An antibody Fv against a helical face of Virulence activator alpha

A glutamate on one helix of Virulence activator alpha, from Micromonospora pisi, lay between a phenylalanine and a tryptophan, placing a negative charge amid aromatic surface. An antibody Fv directed at this site was varied through successive mutants, each compared with the baseline, the best design up to that point. All structures and binding effects were computed with a model, not measured.

Target sequence: MNSADPQRMAAVYRSLAEQAAATLTAFEEELDWMRAEGYDDTTHPKFGNYAVLRFGVESQRVMREWTSWLASRL

Starting Fv: VH: EVQLVESGGGLVQPGGSLRLSCAASGFTFSDYAIHWVRQAPGKGLEWVARILIIFGAPRYADSVKGRFTISADTSKNTAYLQMNSLRAEDTAVYYCAKSLIWGGMTIMDVWGQGTLVTVSS VL: DIQMTQSPSSLSASVGDRVTITCRASQDISADGRNYLAWYQQKPGKAPKLLIYWADNLESGVPSRFSGSGSGTDFTLTISSLQPEDFATYYCQQYRKVPWTFGQGTKVEIK

Folding the sequences together gives this model.
């Protein structure tokens, strides 16, 4: 956090939250598709791909939550 | 300086195989998806396949499932389309295009020049 | 799959004319307050060029005479004053759900 105008900073963090929400929508749909294809079975050759996408989903949830929180406090 | 360059097109007989390459430069390859989009002579655009590079997650149009395989080599910043069991209706200019995978910006913002695949006896 | 239908399939217009092309999706292509609709321009022998994304956002470097509008299933590309370099084929494309699909294209020709 720096000394920039708080209203400009709040708008930046709201924009980042919106970007994270849009990313999350796309990643969750891909994750649903991977589960339907059986990638979430640890014996599946593509289980590693599922695991990395699952990390992607969790990271975007944290990003959305944190940026939304910060924007609301500014 | 962002570029995509396709190569590997040519004349091939029905039932044959061909491998297309899409060499990328000027951007962080793993942040993107690579798509293949084809255009038959005098026709519109048809999305063929894409791969989410970081996740190794391929998806295909129904018309090519089981015959085409999209892959990527991050060490070479290159995506590939392996085309097997080629048919006359696969004749097209094949474009590769990139889309970002973050921020909902999953649009194809940069396209290559295209490479022609002709499937003919 | 989401089918994209453009209208008209072709049109003839003069330099300076206002041109409107419509695109209809077979199902709603919105999520998170955004419409997942892009417009592309393609000139003969060239790759498609992105004009508009999220239905109404102009891509960097695209002239301001191009604009997009619409929501849900019904979308419009407008060229406010047609220029000689705008004679091309235009495609809409949904990127809401795999497989990504294009409209059949609208050819804009000089009258």
């Amino acid at each position: 956090m720096n000394s920039a105008d708080p209203q400009r900073m709040a708008a930046v963090y709201r924009s980042l939250a919106e970007q994270a929400a849009a990313t999350l929508t796309a990643f969750e749909e891909e994750l649903d598709w991977m589960r339907a294809e059986g990638y979430d079975d640890t014996t599946h050759p593509k289980f590693g791909n599922y695991a990395v996408l699952r990390f992607g989903v969790e990271s975007q949830r944290v990003m959305r939550e944190w940026t939304s929180w910060l924007a609301s406090r500014l | 300086e962002v570029q995509l360059v396709e190569s590997g097109g040519g004349l091939v007989q029905p039932g044959g195989s061909l491998r297309l390459s899409c060499a990328a430069s000027g951007f962080t390859f793993s942040d993107y998806a690579i798509h293949w989009v084809r255009q038959a002579p005098g026709k519109g655009l048809e999305w063929v396949a894409r791969i989410l590079i970081i996740f190794g997650a391929p998806r295909y149009a129904d018309s090519v499932k089981g015959r085409f395989t999209i892959s990527a080599d991050t060490s070479k910043n290159t995506a590939y389309l392996q085309m097997n069991s080629l048919r006359a209706e696969d004749t097209a200019v094949y474009y590769c295009a990139k889309s970002l995978i973050w921020g909902g910006m999953t649009i194809m913002d940069v396209w290559g020049q295209g490479t022609l695949v002709t499937v003919s006896s | 799959d989401i089918q994209m239908t453009q209208s008209p399939s072709s049109l003839s217009a003069s330099v300076g004319d206002r041109v409107t092309i419509t695109c209809r999706a077979s199902q709603d292509i919105s999520a998170d307050g955004r419409n997942y609709l892009a417009w592309y321009q393609q000139k003969p022998g060239k790759a498609p060029k992105l004009l508009i994304y999220w239905a109404d956002n102009l891509e960097s470097g695209v002239p301001s005479r191009f604009s997009g509008s619409g929501s849900g299933t019904d979308f419009t590309l407008t060229i406010s004053s047609l220029q000689p370099e705008d004679f091309a084929t235009y495609y809409c494309q949904q990127y809401r759900k795999v497989p990504w699909t294009f409209g059949q294209g609208t050819k804009v020709e000089i009258k």

H: and L: mark the heavy and light chains, and residues without a prefix belong to the target. Numbering runs sequentially along each chain rather than following an antibody scheme.

The first mutant, H:F55W, replaced a CDR-H2 phenylalanine that rested against F27, V52 and L53 and made a backbone hydrogen bond to N49. It underperformed in silico. No reliable pose emerged, possibly because the larger indole did not fit this hydrophobic patch.

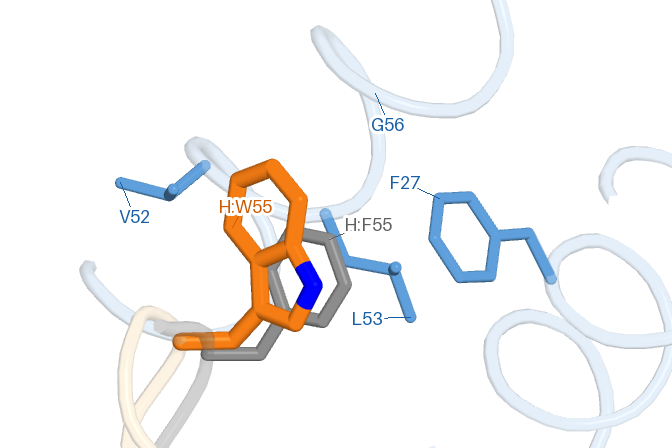
H:F55W beside F27, V52, L53 and G56, with the old side chain gray, the new one orange and target residues blue. Dashes in these pictures mark polar contacts in a single prediction; the text follows the consensus of the predictions, so the two can differ.

H:A57N+H:G104S changed an alanine lying against E30 and a CDR-H3 glycine that grazed Q19, A22 and T23. The pair was predicted to weaken binding. The model could not place the mutant confidently; either larger residue may have crowded the target.

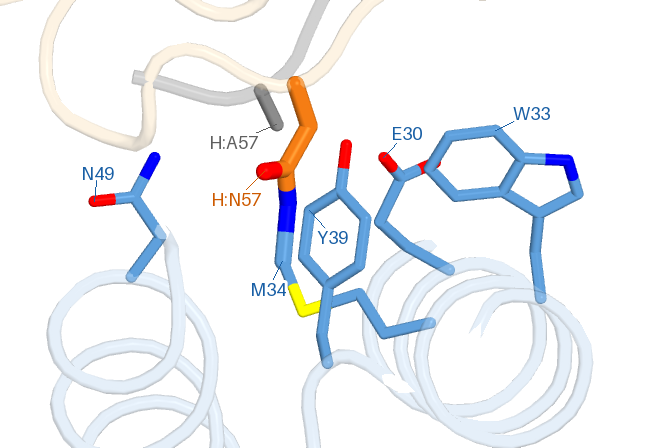
H:A57N with E30, W33, M34, Y39 and N49.

In H:R59G+L:Y36L, the arginine had formed a salt bridge with E30 and leaned on W33, while the tyrosine had only brushed A22. This mutant underperformed in silico. Its pose was uncertain. Glycine can supply neither the charge nor the packing of arginine, a plausible cost, although the leucine may also have contributed.

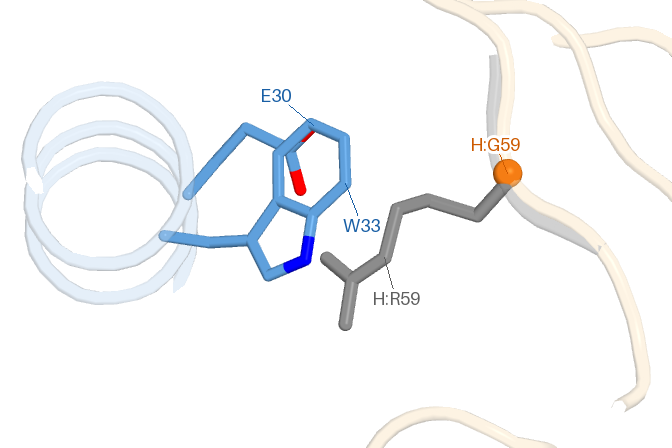
H:R59G, laid onto the earlier design's pose, with E30 and W33.

H:R50A+L:R34Y removed arginines that formed salt bridges with E30 and E18, respectively. Weaker binding was predicted. No dependable pose was found. Losing positive charge opposite an acidic surface was a likely cause, but the two effects could not be separated.

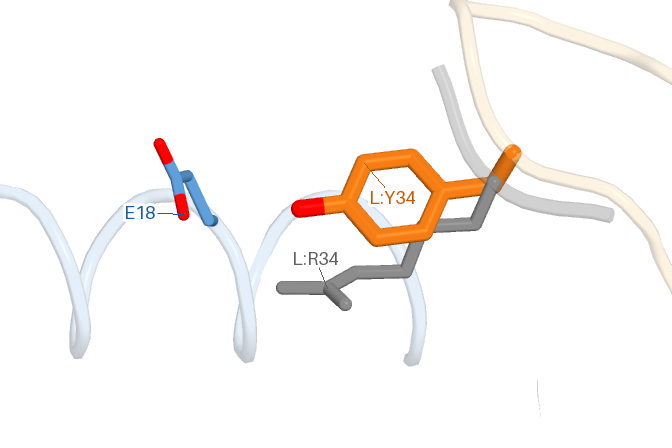
L:R34Y, laid onto the earlier design's pose, with E18.

H:P58G+L:R96N replaced a proline at the edge of W33 and an arginine paired with E29. The mutant underperformed in silico, and the starting design remained the baseline. The pose was again unresolved. Glycine may have loosened CDR-H2, and asparagine lacks the charge for a salt bridge.

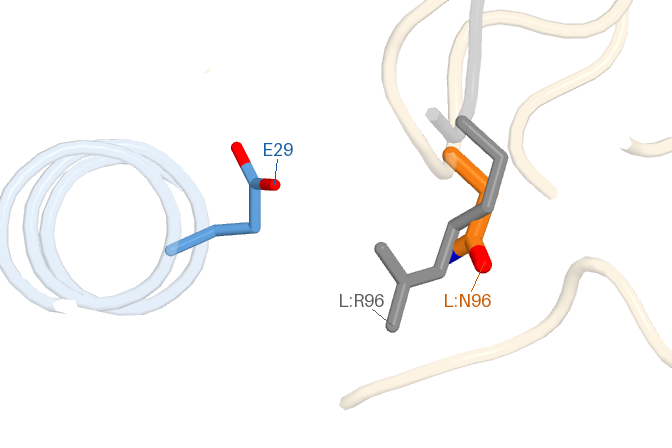
L:R96N with E29.

H:A57S+H:I107P altered the alanine against E30 and a CDR-H3 isoleucine with no lasting target contact. The pair was predicted to strengthen binding and became the baseline. Serine kept the packing on E30 and added a hydrogen bond to it. Elsewhere, H:I101 gained contact with A26 and L:R34 lost its salt bridge to E18. A small hydroxyl suits a neighboring carboxylate, but the proline may also have helped by stiffening its loop.

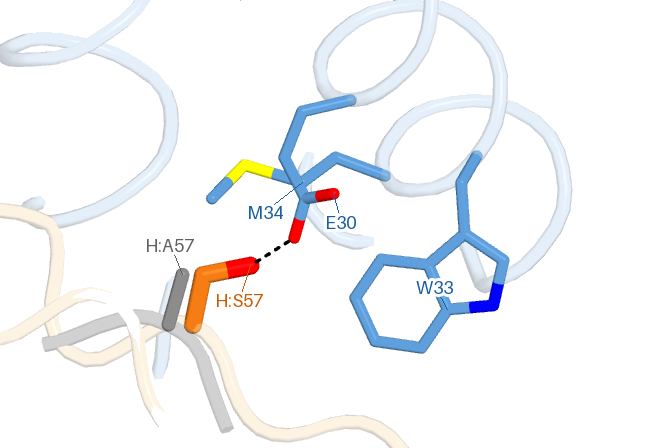
H:A57S with E30, W33 and M34.

H:I54V+H:S57T changed an isoleucine that skimmed V52 and the serine bonded to E30. This mutant underperformed by a wide margin in silico. Threonine retained the hydrogen bond but packed against W33 and M34 instead of E30, valine made no steady contact, and H:I101 left A26. The branched threonine may have shifted the loop, or the shorter valine may have supported it less well.

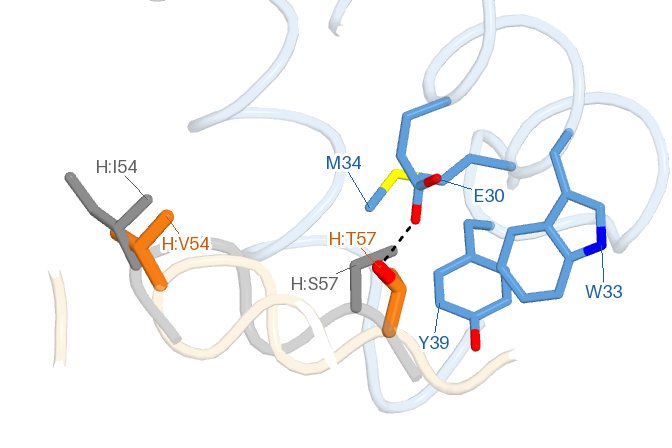
H:S57T+H:I54V with E30, W33, M34 and Y39.

L:D32L replaced a CDR-L1 aspartate hydrogen-bonded to T25. It outperformed the baseline in silico and was carried forward. Leucine settled against A21, while H:P58 gained packing on W33 and H:I101 lost its contact with A26. A nonpolar side chain probably suited this alanine-rich stretch better than a negative charge facing an already acidic helix.

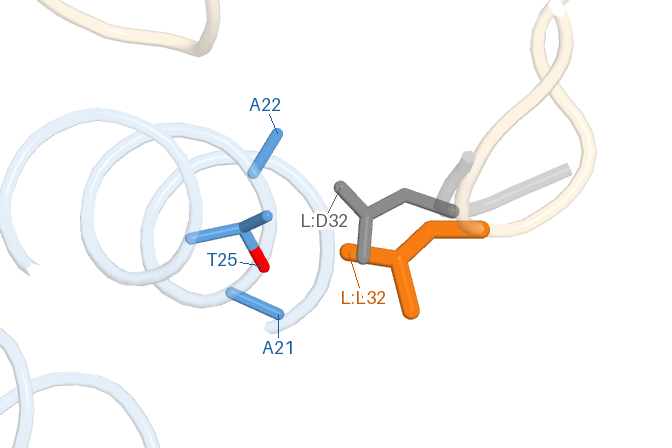
L:D32L with A21, A22 and T25.

H:G103R+H:G104R substituted glycines whose backbones, in the current baseline, both hydrogen-bonded to T23. Binding was predicted to weaken sharply. Those bonds disappeared, and the arginines only grazed the target, both at Q19 and H:R103 also at T23. H:W102 lost Q60, although H:M105 reached A22. Long side chains probably kept the CDR-H3 backbone from approaching the helix closely.

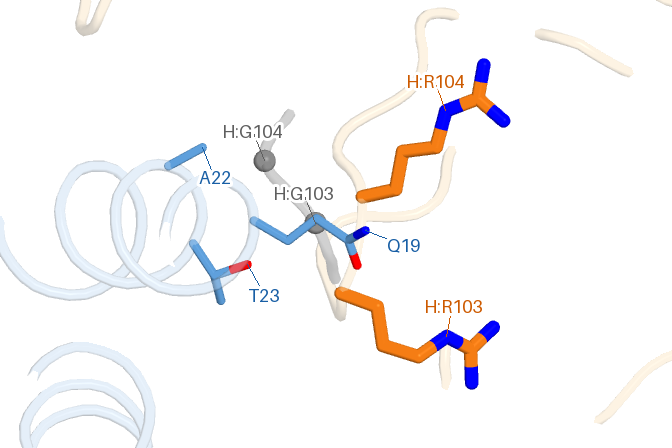
H:G103R+H:G104R with Q19, A22 and T23.

H:L100Y changed a CDR-H3 leucine that had no persistent contact with the target. The mutant outperformed in silico and became the new baseline. Tyrosine made no steady contact either, so the interface did not explain the gain; better support of the loop was one possibility.

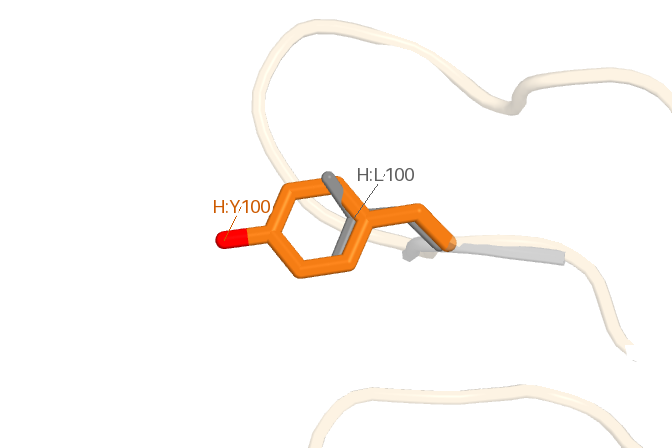
H:L100Y, with no target residue close enough to be drawn.

L:W100R replaced a CDR-L3 tryptophan that also lacked steady target contact. Predicted binding was essentially unchanged, and the mutation was not kept. The arginine found no lasting partner on the target, consistent with a position outside the interface.

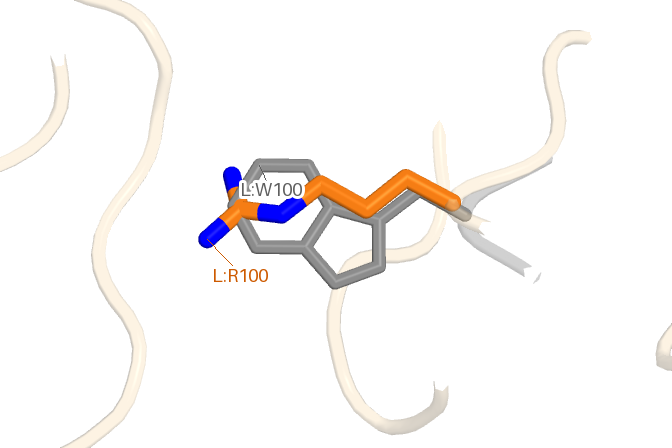
L:W100R, with no target residue near enough to appear.

H:F55G removed the ring that covered F27, V52 and L53, at the position whose backbone bonded to N49. A large loss of binding strength was predicted. The model found no convincing pose. Since tryptophan had also underperformed, the patch appeared to favor a hydrophobic group of about phenylalanine's size.

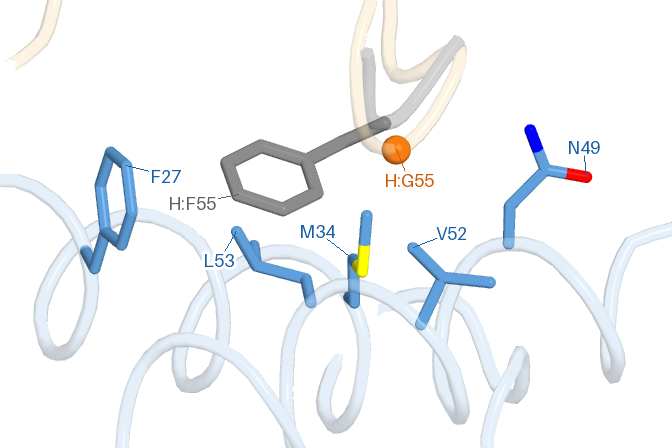
H:F55G with F27, M34, N49, V52 and L53.

L:R96N, now made alone, replaced the arginine that formed a salt bridge with E29. It performed about as well as the baseline in silico and was not adopted. Asparagine made only a glancing contact with E29, so the bridge seemed dispensable here. That cast suspicion on H:P58G in the earlier double mutant, although the baseline had since changed.

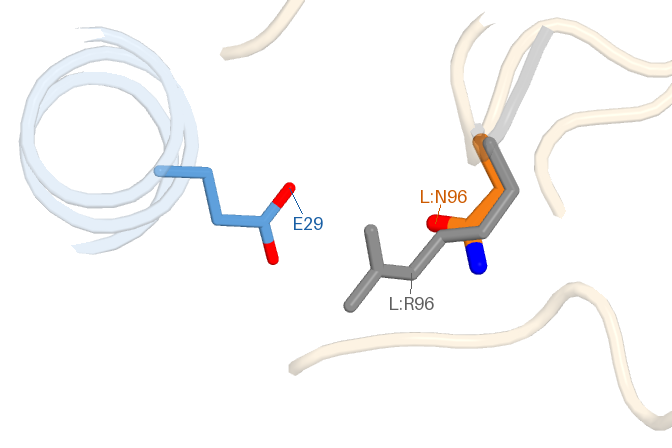
L:R96N as a single mutation, with E29.

L:L32Y exchanged the leucine resting on A21 for an aromatic residue. It was predicted to weaken binding. Tyrosine nevertheless packed against A21, A22 and T25 and restored a hydrogen bond to T25. These added contacts did not account for the outcome, and the bulky ring may have fitted only with some strain.

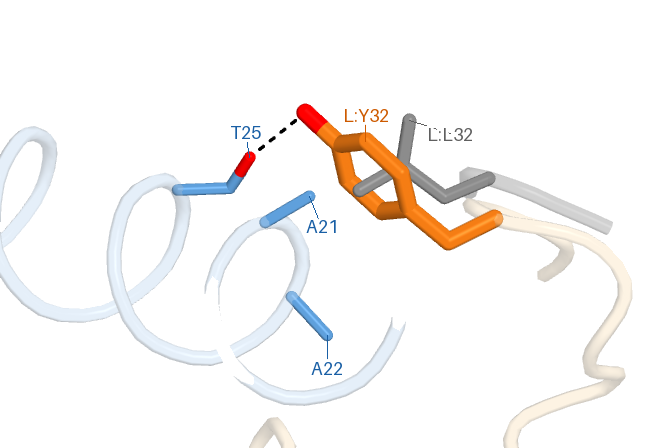
L:L32Y with A21, A22 and T25.

H:T106N+L:S30I changed residues in CDR-H3 and CDR-L1, neither of which steadily touched the target. The pair outperformed the baseline in silico, and both mutations were retained. The new side chains made no lasting contacts, so any benefit was presumably indirect and could not be assigned to either one.

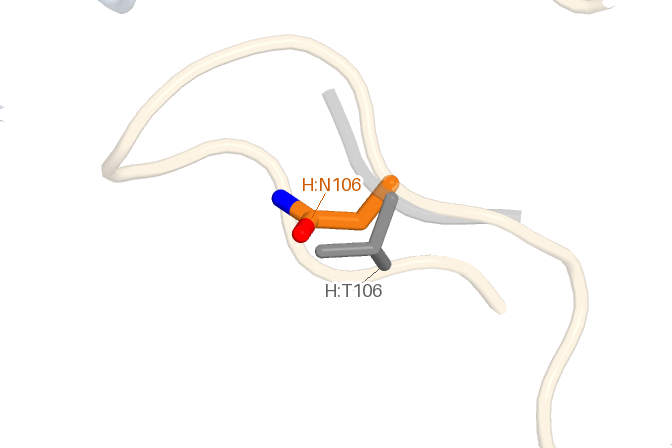
H:T106N, with no target residue within drawing range.

L:A31L+L:V98I enlarged two light-chain residues that had no stable target contact. The model predicted little change in binding, and the baseline stayed as it was. L:L31 reached T25 and H:R59 gained packing on E30, while L:I98 remained without a steady contact. The extra contact evidently brought no net advantage.

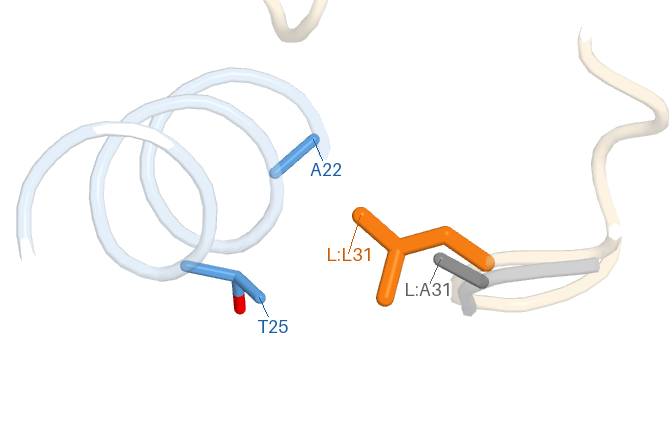
L:A31L with A22 and T25.

The best design overall carried H:A57S+H:L100Y+H:T106N+H:I107P+L:S30I+L:D32L. It far outperformed the starting Fv in silico, and its interface was modelled with confidence.

Final Fv: VH: EVQLVESGGGLVQPGGSLRLSCAASGFTFSDYAIHWVRQAPGKGLEWVARILIIFGSPRYADSVKGRFTISADTSKNTAYLQMNSLRAEDTAVYYCAKSYIWGGMNPMDVWGQGTLVTVSS VL: DIQMTQSPSSLSASVGDRVTITCRASQDIIALGRNYLAWYQQKPGKAPKLLIYWADNLESGVPSRFSGSGSGTDFTLTISSLQPEDFATYYCQQYRKVPWTFGQGTKVEIK

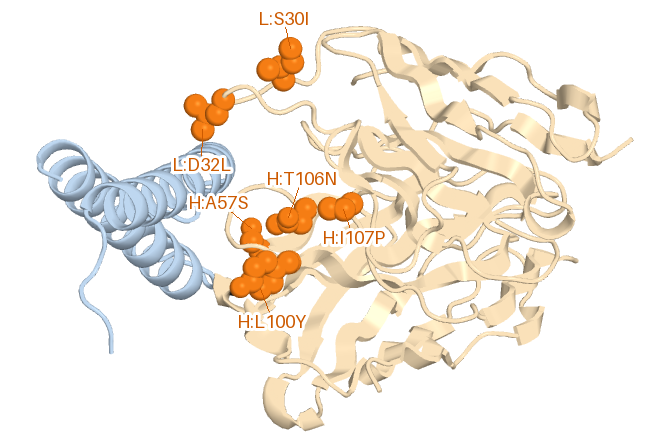
The whole final complex, with the target pale blue, the binder pale orange and side chains that differ from the start as orange spheres.

The predictions favored a binder that combined close hydrophobic fit with polar partners for E30. Phenylalanine at H:55 covered F27, V52 and L53, while H:I101 and H:W102 also packed on F27. Arginines at H:50 and H:59 and a small hydroxyl at H:57 engaged E30, with H:L52 alongside and H:P58 and H:R59 against W33; the substitutions tried at H:50, H:57, H:58 and H:59 all came in pairs, leaving individual contributions uncertain. Glycines at H:103 and H:104 let the backbone bond to T23, and a medium-sized aliphatic residue at L:32 suited A21 and A22.

The predictions argued against enlarging or removing the H:55 ring, putting long side chains on the paired glycines, stripping the arginines around E30, and placing aspartate or tyrosine at L:32. The salt bridges to E18 and E29 appeared less important. Added contacts alone did not ensure stronger predicted binding, and some gains came from loop positions with no steady target contact at all.